The target is immunity protein 68, from bacteria of the order Bacillales.

Target sequence: MLKRKWEKNMYISKWWGDLIGGSDDSLALVDYLEQLDSTNVTLNQILKDLGLDVLLSEGDLKSGGSIGFDIKNANGTFRAELDIACSALIDLSAIVLESQKSGYVDLHDLDEDRKSRKLYIDASEEKRNLLRDELYKFSRDPLAYELAELVPVDDMKELAEKEKMIADELAPLS

The starting binder is an antibody Fv: VH: EVQLVESGGGLVQPGGSLRLSCEASEIALSFSNMNWVRQAPGKGLEWVSIIQPRGKTYYADSVKGRFTISRDNSKNTMYLQMNSLRAEDTAVYYCARLHWTDYFDFWGQGTLVTVSS VL: QSVLTQPPSVSAAPGQKVTISCSGSSSNIGDNDVSWYQQLPGTAPKLLIYDNSKRPSGIPDRFSGSKSGTSATLGITGLQTGDEADYYCGTFDDSLDAYVFGGGTKLTVL

The predicted pose of the binder on its target:
């Protein structure tokens, strides 16, 4: 079906399916989640598996570029890539927000071609604050990111508005 | 500025094949809903096919089974493979981006395909 | 036969106003937002109106759009000779699972 109509199965459905969740990197991220052996996972484990923990601590997301990682499950080890690190972080932040709001995220809701599988993502306040702060950095200056060379300016501004909303809800400032 | 440049149009006999290309700049196809829209001489616009950022493809009924849309992200180029061409496929073929709220905001200049004996 | 019906042509004098209608059904205009495209002679189409009534940057406010029920209308005021073009409405059709255009309207400014 070319256009999904009125499918609002997730809290994040108001953002998911376009610049957030609608790319090849979004499918690679869902592939990663689908191949996990356990339905219970921590955000820390996800960040480590994707190599985002190192990138966030030692680098910056403005320069873009691919991140590569190995996926290990009962079927063996294979190599996957996320082409744009900041886009991957944005998608992950939305997924974490969904799990926080609904208690789980269902892979079928992220991609209609997937079988239903509910994941329970345990995200510490520290790790949610980390994601929030990166989303705020992006939302304040989206055109400083290499992604802006790949996405029209008006689309980047729309993405920045959506990201700020996700950041506000993921770890509210208090 | 976003630019979409089509190429590969020409004269072909009925039953023949042709491959169109659309090279994009300042916009990545891996983040874009990319389309072919055609216009027969003196006629209106007709949507032909879409390739979504995720790589899913859809076609108008008039071209299903004969046309294949594809892309090469490393070249930032979209293709339309047209097989079993018919006289009614004669048209200018436009490359166009569909915004996720369903409007075409970027268009190429078009490439002419003529199917004639 | 076009899924969306437009008059084949309209005309008016410079400075005048015209409207161009686009008639559809519940499966297209009734459920989905309408866009309008201008095609100047010998050129590619250009987005004129989106989301029923919004103008992209660079489109003057003498172009307007509206939607009611299963019909949409493009309005053009202060007509100029440079407005001579073909105008198309477009929207998604739920039943066809496809994007559809109107048959087009040729505007002549006399």
């Amino acid at each position: 079906m070319l256009k999904r109509k009125w499918e609002k199965n997730m809290y994040i459905s108001k953002w998911w399916g376009d610049l957030i969740g609608g790319s090849d990197d979004s499918l690679a991220l869902v592939d990663y989640l689908e191949q996990l052996d356990s339905t219970n996972v921590t955000l820390n484990q996800i960040l480590k598996d994707l190599g985002l923990d190192v990138l966030l601590s030692e680098g910056d997301l403005k320069s873009g570029g691919s991140i590569g990682f190995d996926i290990k499950n009962a079927n063996g080890t294979f190599r996957a890539e996320l082409d744009i690190a900041c886009s991957a972080l944005i998608d992950l932040s939305a997924i974490v927000l969904e799990s926080q709001k609904s208690g789980y995220v269902d892979l079928h809701d992220l991609d209609e071609d997937r079988k239903s599988r509910k994941l329970y993502i345990d995200a510490s306040e520290e790790k949610r604050n980390l994601l929030r702060d990166e989303l705020y950095k992006f939302s304040r200056d989206p055109l400083a990111y290499e992604l802006a060379e790949l996405v029209p300016v008006d689309d980047m501004k729309e993405l920045a508005e959506k990201e700020k909303m996700i950041a506000d809800e993921l770890a509210p400032l208090s | 500025e976003v630019q979409l440049v089509e190429s590969g149009g020409g004269l072909v006999q009925p039953g023949g094949s042709l491959r169109l290309s659309c090279e994009a700049s300042e916009i990545a196809l891996s983040f874009s809903n990319m389309n072919w829209v055609r216009q027969a001489p003196g006629k209106g616009l007709e949507w032909v096919s879409i390739i979504q950022p995720r790589g899913k493809t859809y076609y108008a009924d008039s071209v299903k089974g004969r046309f294949t849309i594809s892309r090469d992200n490393s070249k930032n180029t979209m293709y339309l493979q047209m097989n079993s061409l018919r006289a009614e496929d004669t048209a200018v073929y436009y490359c166009a981006r569909l915004h996720w709220t369903d409007y075409f905001d970027f268009w190429g200049q078009g490439t002419l395909v003529t199917v004639s004996s | 036969q076009s899924v969306l019906t437009q008059p084949p042509s309209v005309s008016a004098a410079p400075g005048q106003k015209v409207t161009i209608s686009c008639s559809g059904s519940s499966s297209n205009i009734g459920d989905n937002d309408v866009s309008w495209y201008q095609q100047l002679p010998g050129t590619a189409p250009k987005l004129l109106i989106y989301d029923n009534s919004k103008r992209p940057s660079g489109i003057p406010d003498r172009f307007s759009g509206s939607k009611s029920g299963t019909s949409a209308t493009l309005g053009i005021t202060g007509l100029q000779t440079g407005d001579e073009a073909d105008y198309y409405c477009g929207t998604f059709d739920d039943s066809l699972d496809a994007y559809v255009f109107g048959g087009g309207t040729k505007l002549t400014v006399l």

The site spans the target's N-terminus, acidic patches around Asp24, Asp111 and Asp155, and a nonpolar stretch from Leu150 to Pro152. Binder residues are marked VH or VL, and numbering is sequential along each chain. All structures and changes in binding described here come from computation, not measurement.

Should we expect VH F31L with VH Y58Q to boost binding?

Prediction: No, expect little change, so the starting design stays. VH Phe31 rests against target Ser23, Ile84, Leu147 and Val151, whereas leucine reaches only Ser23. Glutamine at VH 58 gives up tyrosine's contact with target Met1. New backbone hydrogen bonds from VH Ser30 and Arg54 to target Asp24 may offset these losses.

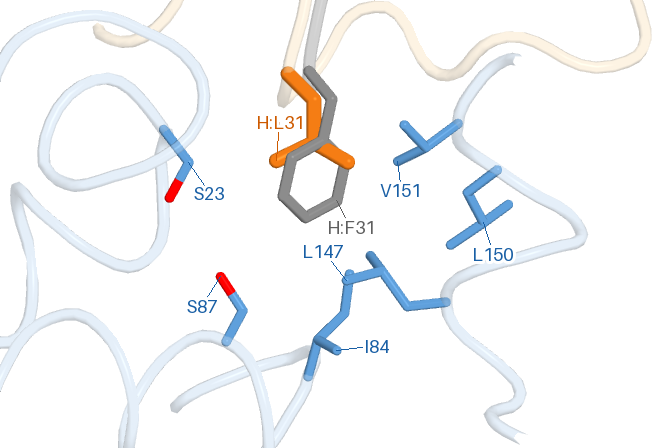
VH F31L near target Ser23, Ile84, Leu147 and Val151, with the old side chain gray, the new one orange and target residues blue. The close-ups each come from a single predicted structure, whose polar contacts are dashed; a bond that most other predictions lack is treated as absent in the text.

Is the variant with VH I27F and VH A28Y predicted to bind less well than the best design so far?

Prediction: Yes, far less well. VH Ile27 lies against target Pro152, and VH Ala28 touches Leu150 and hydrogen-bonds to it, backbone to backbone. The variant cannot be placed reliably, but two aromatic rings may be too bulky for such a close approach.

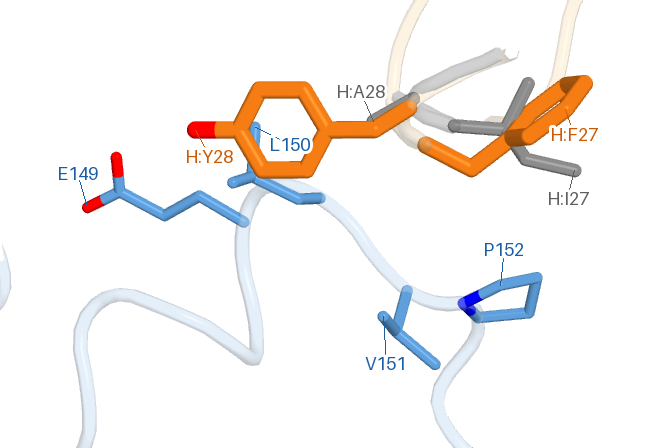
VH I27F and A28Y laid onto the earlier pose, beside target Glu149 to Pro152.

Is VH K56L with VL D97E expected to favor or disfavor binding?

Prediction: It strongly disfavors binding. VH Lys56 forms salt bridges with target Glu112 and Asp113, which leucine cannot make. VL Asp97 touches target Met1 and Leu2 and hydrogen-bonds to the Leu2 backbone, a fit the longer glutamate might upset. No dependable pose emerges, and either replacement could be responsible.

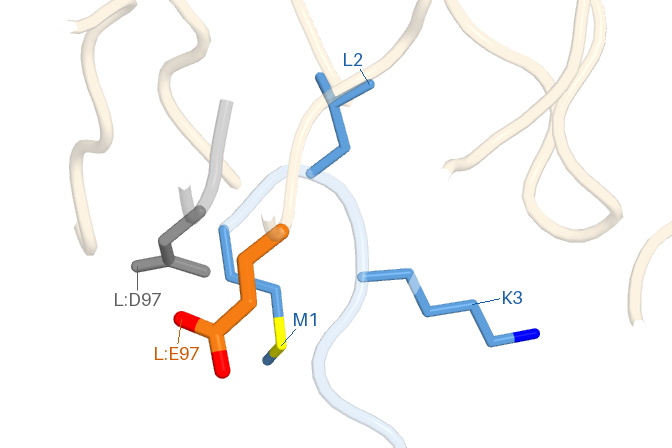
VL D97E beside target Met1, Leu2 and Lys3.

Does the variant with VH K56L and VL A98S gain or lose predicted affinity?

Prediction: It loses a great deal. VL Ala98 only grazes target Leu2, and the variant's own contacts are uncertain. Two steep declines now share VH K56L, which casts suspicion on losing the lysine, although neither variant tests that replacement alone.

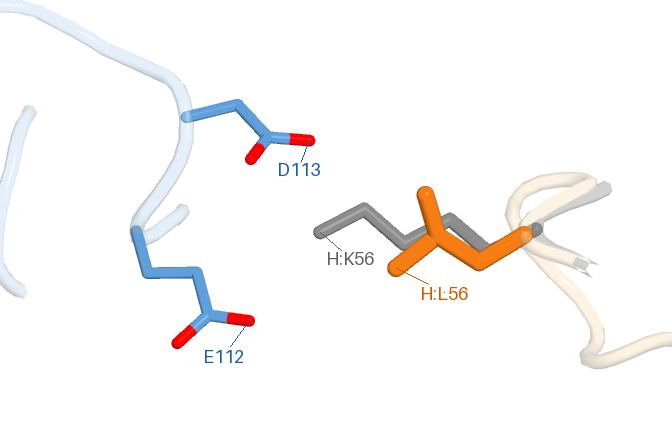
VH K56L laid onto the earlier pose, beside target Glu112 and Asp113.

Compared with the best design so far, do VH N33D and VL Y99W improve modelled binding?

Prediction: Yes, binding improves, and both are carried forward. Neither old residue holds a lasting target contact, nor does the new aspartate, and the tryptophan just brushes target Leu2. Elsewhere, VH Ser30 and Arg54 gain backbone hydrogen bonds to target Asp24 and VH Pro53 meets Ser23, while hydrogen bonds to target Asp18 and Lys5 disappear. Contacts at the replaced positions do not explain the gain.

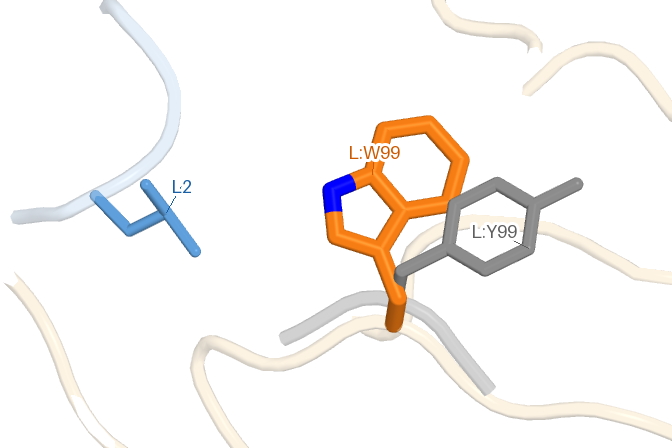
VL Y99W beside target Leu2.

Is VH H99G with VL F92L predicted to strengthen or weaken binding?

Prediction: It strengthens binding, and both replacements are kept. Glycine gives up histidine's hydrogen bond to target Asp155, while leucine retains phenylalanine's contacts with target Leu2 and Lys3. Other packing shifts: VH Phe31 trades target Leu19 for Leu150, VH Arg97 takes over from VH Val2 at Pro152, and VH Trp100 reaches Lys162. Glycine may let its loop settle differently, but the two effects cannot be separated.

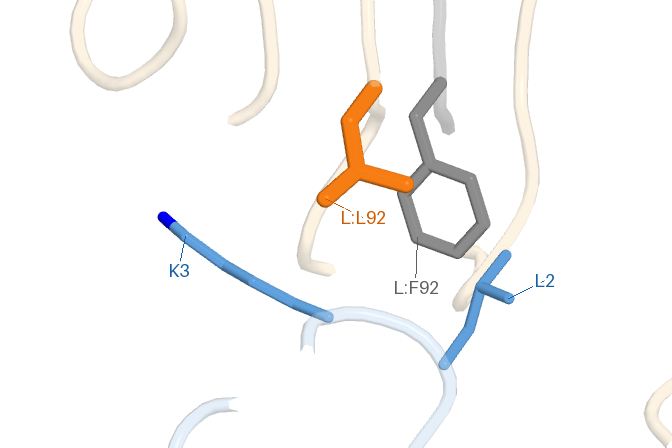
VL F92L beside target Leu2 and Lys3.

Should we expect a boost from VH Y58E with VH Y103F?

Prediction: No, expect about the same binding, so neither is kept. Glutamate at VH 58 still touches target Leu2 but loses the packing and hydrogen bond that tyrosine now makes with Met1. Phenylalanine at VH 103 drops a marginal contact with target Asp155. Neither tyrosine's hydroxyl appears essential.

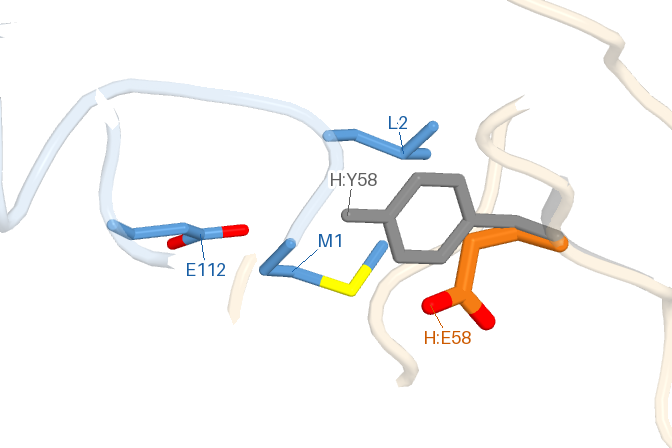
VH Y58E near target Met1, Leu2 and Glu112.

Is the variant with VH S30H and VL D97N expected to bind less well than the best design so far?

Prediction: Yes, much less well. Histidine preserves serine's contacts with target Asp24. Asparagine keeps the hydrogen bond and packing with target Leu2 but loses Met1, and VH Phe31 parts from target Leu150 and Val151. The lost packing, or the missing negative charge near the target's N-terminus, may contribute, though these modest changes hardly explain so large a drop.

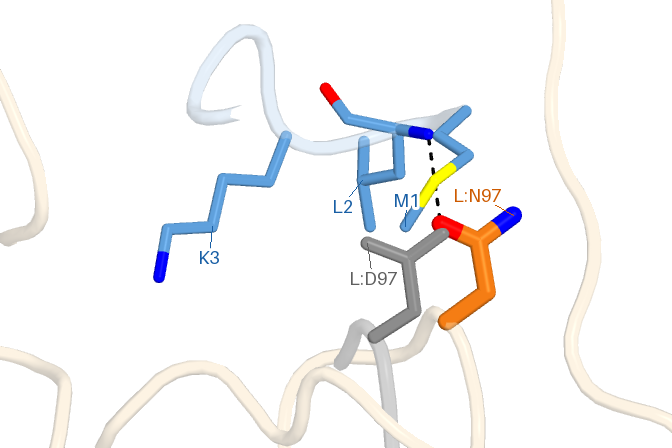
VL D97N beside target Met1, Leu2 and Lys3.

Is VH K56F alone predicted to favor or disfavor binding?

Prediction: It disfavors binding. In the best design so far, VH Lys56 pairs with target Asp111 and Asp113. Phenylalanine leans on Asp113 but forms neither salt bridge. Together with the two leucine variants, this suggests that the acidic patch prefers a positive charge to a nonpolar group.

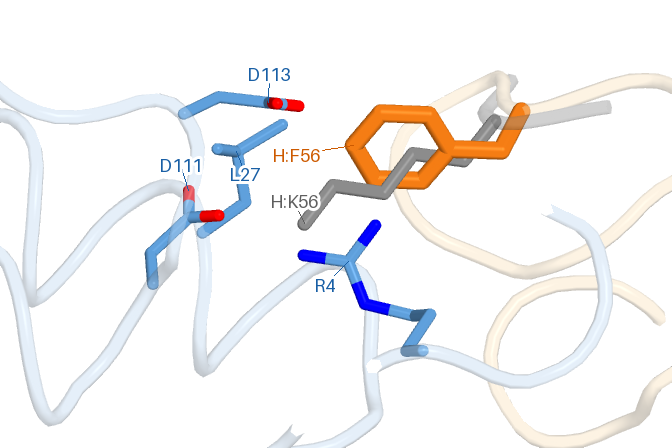
VH K56F near target Arg4, Leu27, Asp111 and Asp113.

Does the variant with VH F106V and VL D97I gain or lose computed affinity?

Prediction: It loses affinity sharply. VH Phe106 covers target Pro152, which the smaller valine may not reach. Isoleucine at VL 97 cannot reproduce aspartate's hydrogen bond to the backbone of target Leu2. With no trustworthy structure for the variant, both explanations remain inferences.

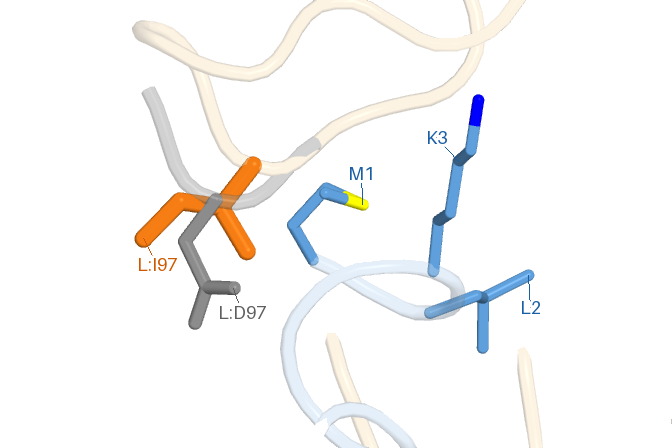
VL D97I beside target Met1, Leu2 and Lys3.

Against the best design so far, do VH Y58W and VH R97T improve predicted binding?

Prediction: No, binding declines steeply. VH Arg97 lies against target Pro152 and forms a salt bridge with Asp155, and threonine has neither its reach nor its charge. Tryptophan at VH 58 might crowd target Met1 and Leu2, but the new pose is unresolved. Earlier variants tolerated changes at VH 58, which points tentatively to the lost arginine.

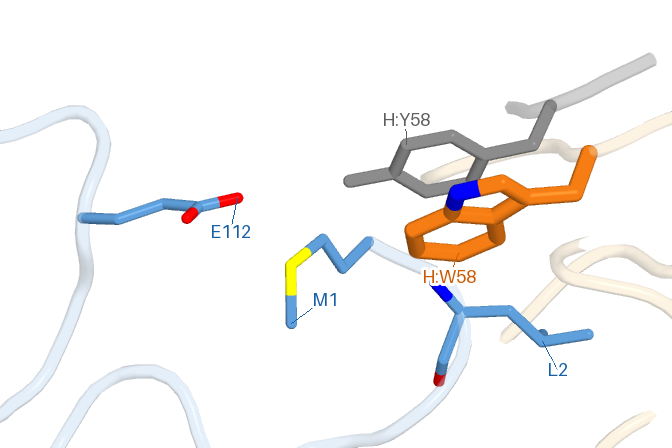
VH Y58W near target Met1, Leu2 and Glu112.

Is VH P53L with VL D31E predicted to strengthen or weaken binding?

Prediction: It weakens binding greatly. VH Pro53 sits against target Gly22, Ser23 and Asp24. Leucine meets Asp18 and Gly22 instead, and VH Ser30 loses its hydrogen bond and packing with Asp24. Either acid at VL 31 only skims target Lys3, so a disturbed fit around the proline is the likelier, though unproven, cause.

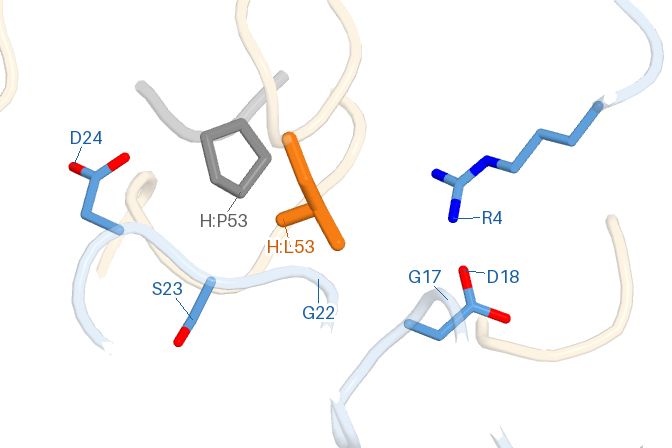
VH P53L near target Asp18, Gly22, Ser23 and Asp24.

Should we expect VH Y103R to boost binding?

Prediction: Yes, a boost is likely, and the replacement is carried forward. Tyrosine scarcely reaches target Asp155, whereas arginine forms salt bridges with both Asp155 and Glu158. No other contacts change, so the gain probably comes from placing a long, positive side chain beside two acids on the same face of a helix.

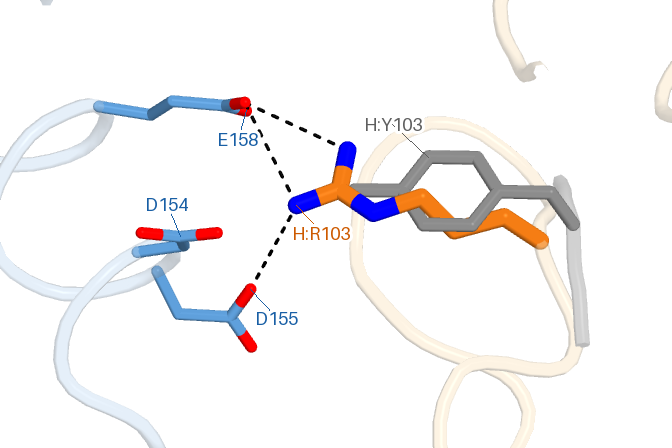
VH Y103R beside target Asp154, Asp155 and Glu158.

Is the VH D33Y variant predicted to bind less well than the best design so far?

Prediction: Yes, less well. VH Asp33 by now forms a salt bridge with target Arg4, which tyrosine exchanges for packing against Asp18. VH Ser30 also lets go of target Asp24, and VH Phe31 of Ser87. New contacts, including a salt bridge from VH Lys56 to target Glu112, apparently do not compensate.

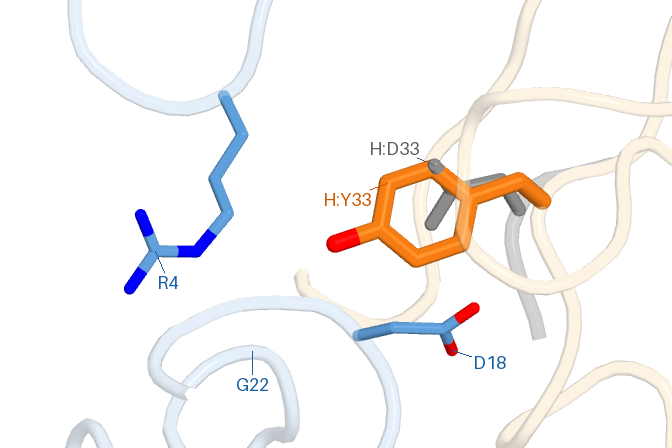
VH D33Y near target Arg4, Asp18 and Gly22.

Is VH I27N with VH R97Y expected to favor or disfavor binding?

Prediction: It disfavors binding. Isoleucine at VH 27 contacts target Val151 and Pro152, while asparagine lies by Asp83 and Leu150. Tyrosine at VH 97 keeps target Pro152 and hydrogen-bonds to the Leu150 backbone, but forfeits the Asp155 salt bridge. VH Ala28 also loses its hold on Leu150. Both the lost charge and the rearranged contacts may matter.

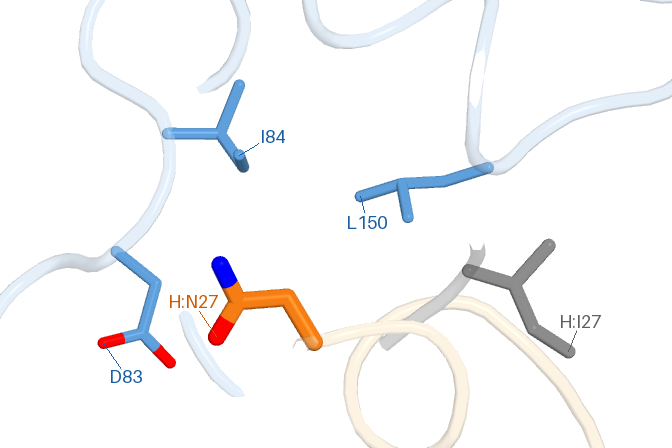
VH I27N near target Asp83, Ile84 and Leu150, with the old binder laid onto the new pose.

The best design overall carries VH N33D, H99G and Y103R with VL F92L and Y99W, and is predicted to bind far better than the starting design.

Final sequence: VH: EVQLVESGGGLVQPGGSLRLSCEASEIALSFSDMNWVRQAPGKGLEWVSIIQPRGKTYYADSVKGRFTISRDNSKNTMYLQMNSLRAEDTAVYYCARLGWTDRFDFWGQGTLVTVSS VL: QSVLTQPPSVSAAPGQKVTISCSGSSSNIGDNDVSWYQQLPGTAPKLLIYDNSKRPSGIPDRFSGSKSGTSATLGITGLQTGDEADYYCGTLDDSLDAWVFGGGTKLTVL

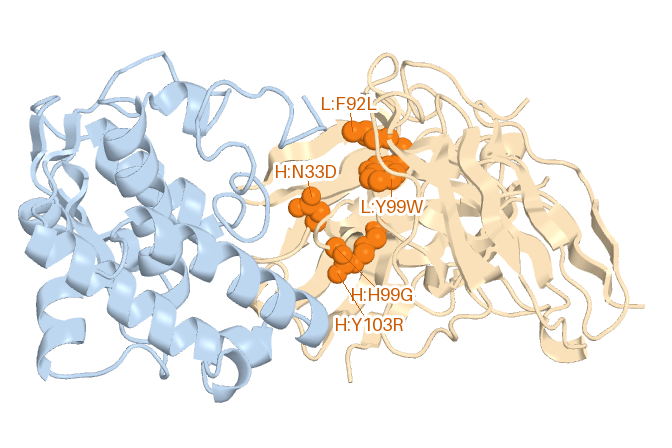
The final complex, with the target pale blue, the binder pale orange and side chains that differ from the start as orange spheres.

The predictions favor a binder that complements this target's charges. Single replacements support arginine at VH 103 for target Asp155 and Glu158, lysine at VH 56 for target Asp111 and Asp113, and aspartate over tyrosine at VH 33, facing target Arg4. Paired replacements suggest keeping VH Arg97 beside Asp155 as well.

They also favor a close fit along the target's loops. Nonpolar VH Ile27, Ala28, Phe31 and Phe106 cover target Leu150 to Pro152, and compact VH Ser30 and Pro53 follow target Gly22 to Asp24. VL Leu92 and Trp99 lie against target Leu2, whose backbone hydrogen-bonds to VL Asp97. Every variant that replaces this aspartate is predicted to bind far worse, although each carries a second change.

VH 58 appears more forgiving, at least of glutamine and glutamate. The changes to avoid, on these predictions, are removing the interface's salt bridges, placing aromatic rings at both VH 27 and 28, and adding bulk at VH 30 or 53.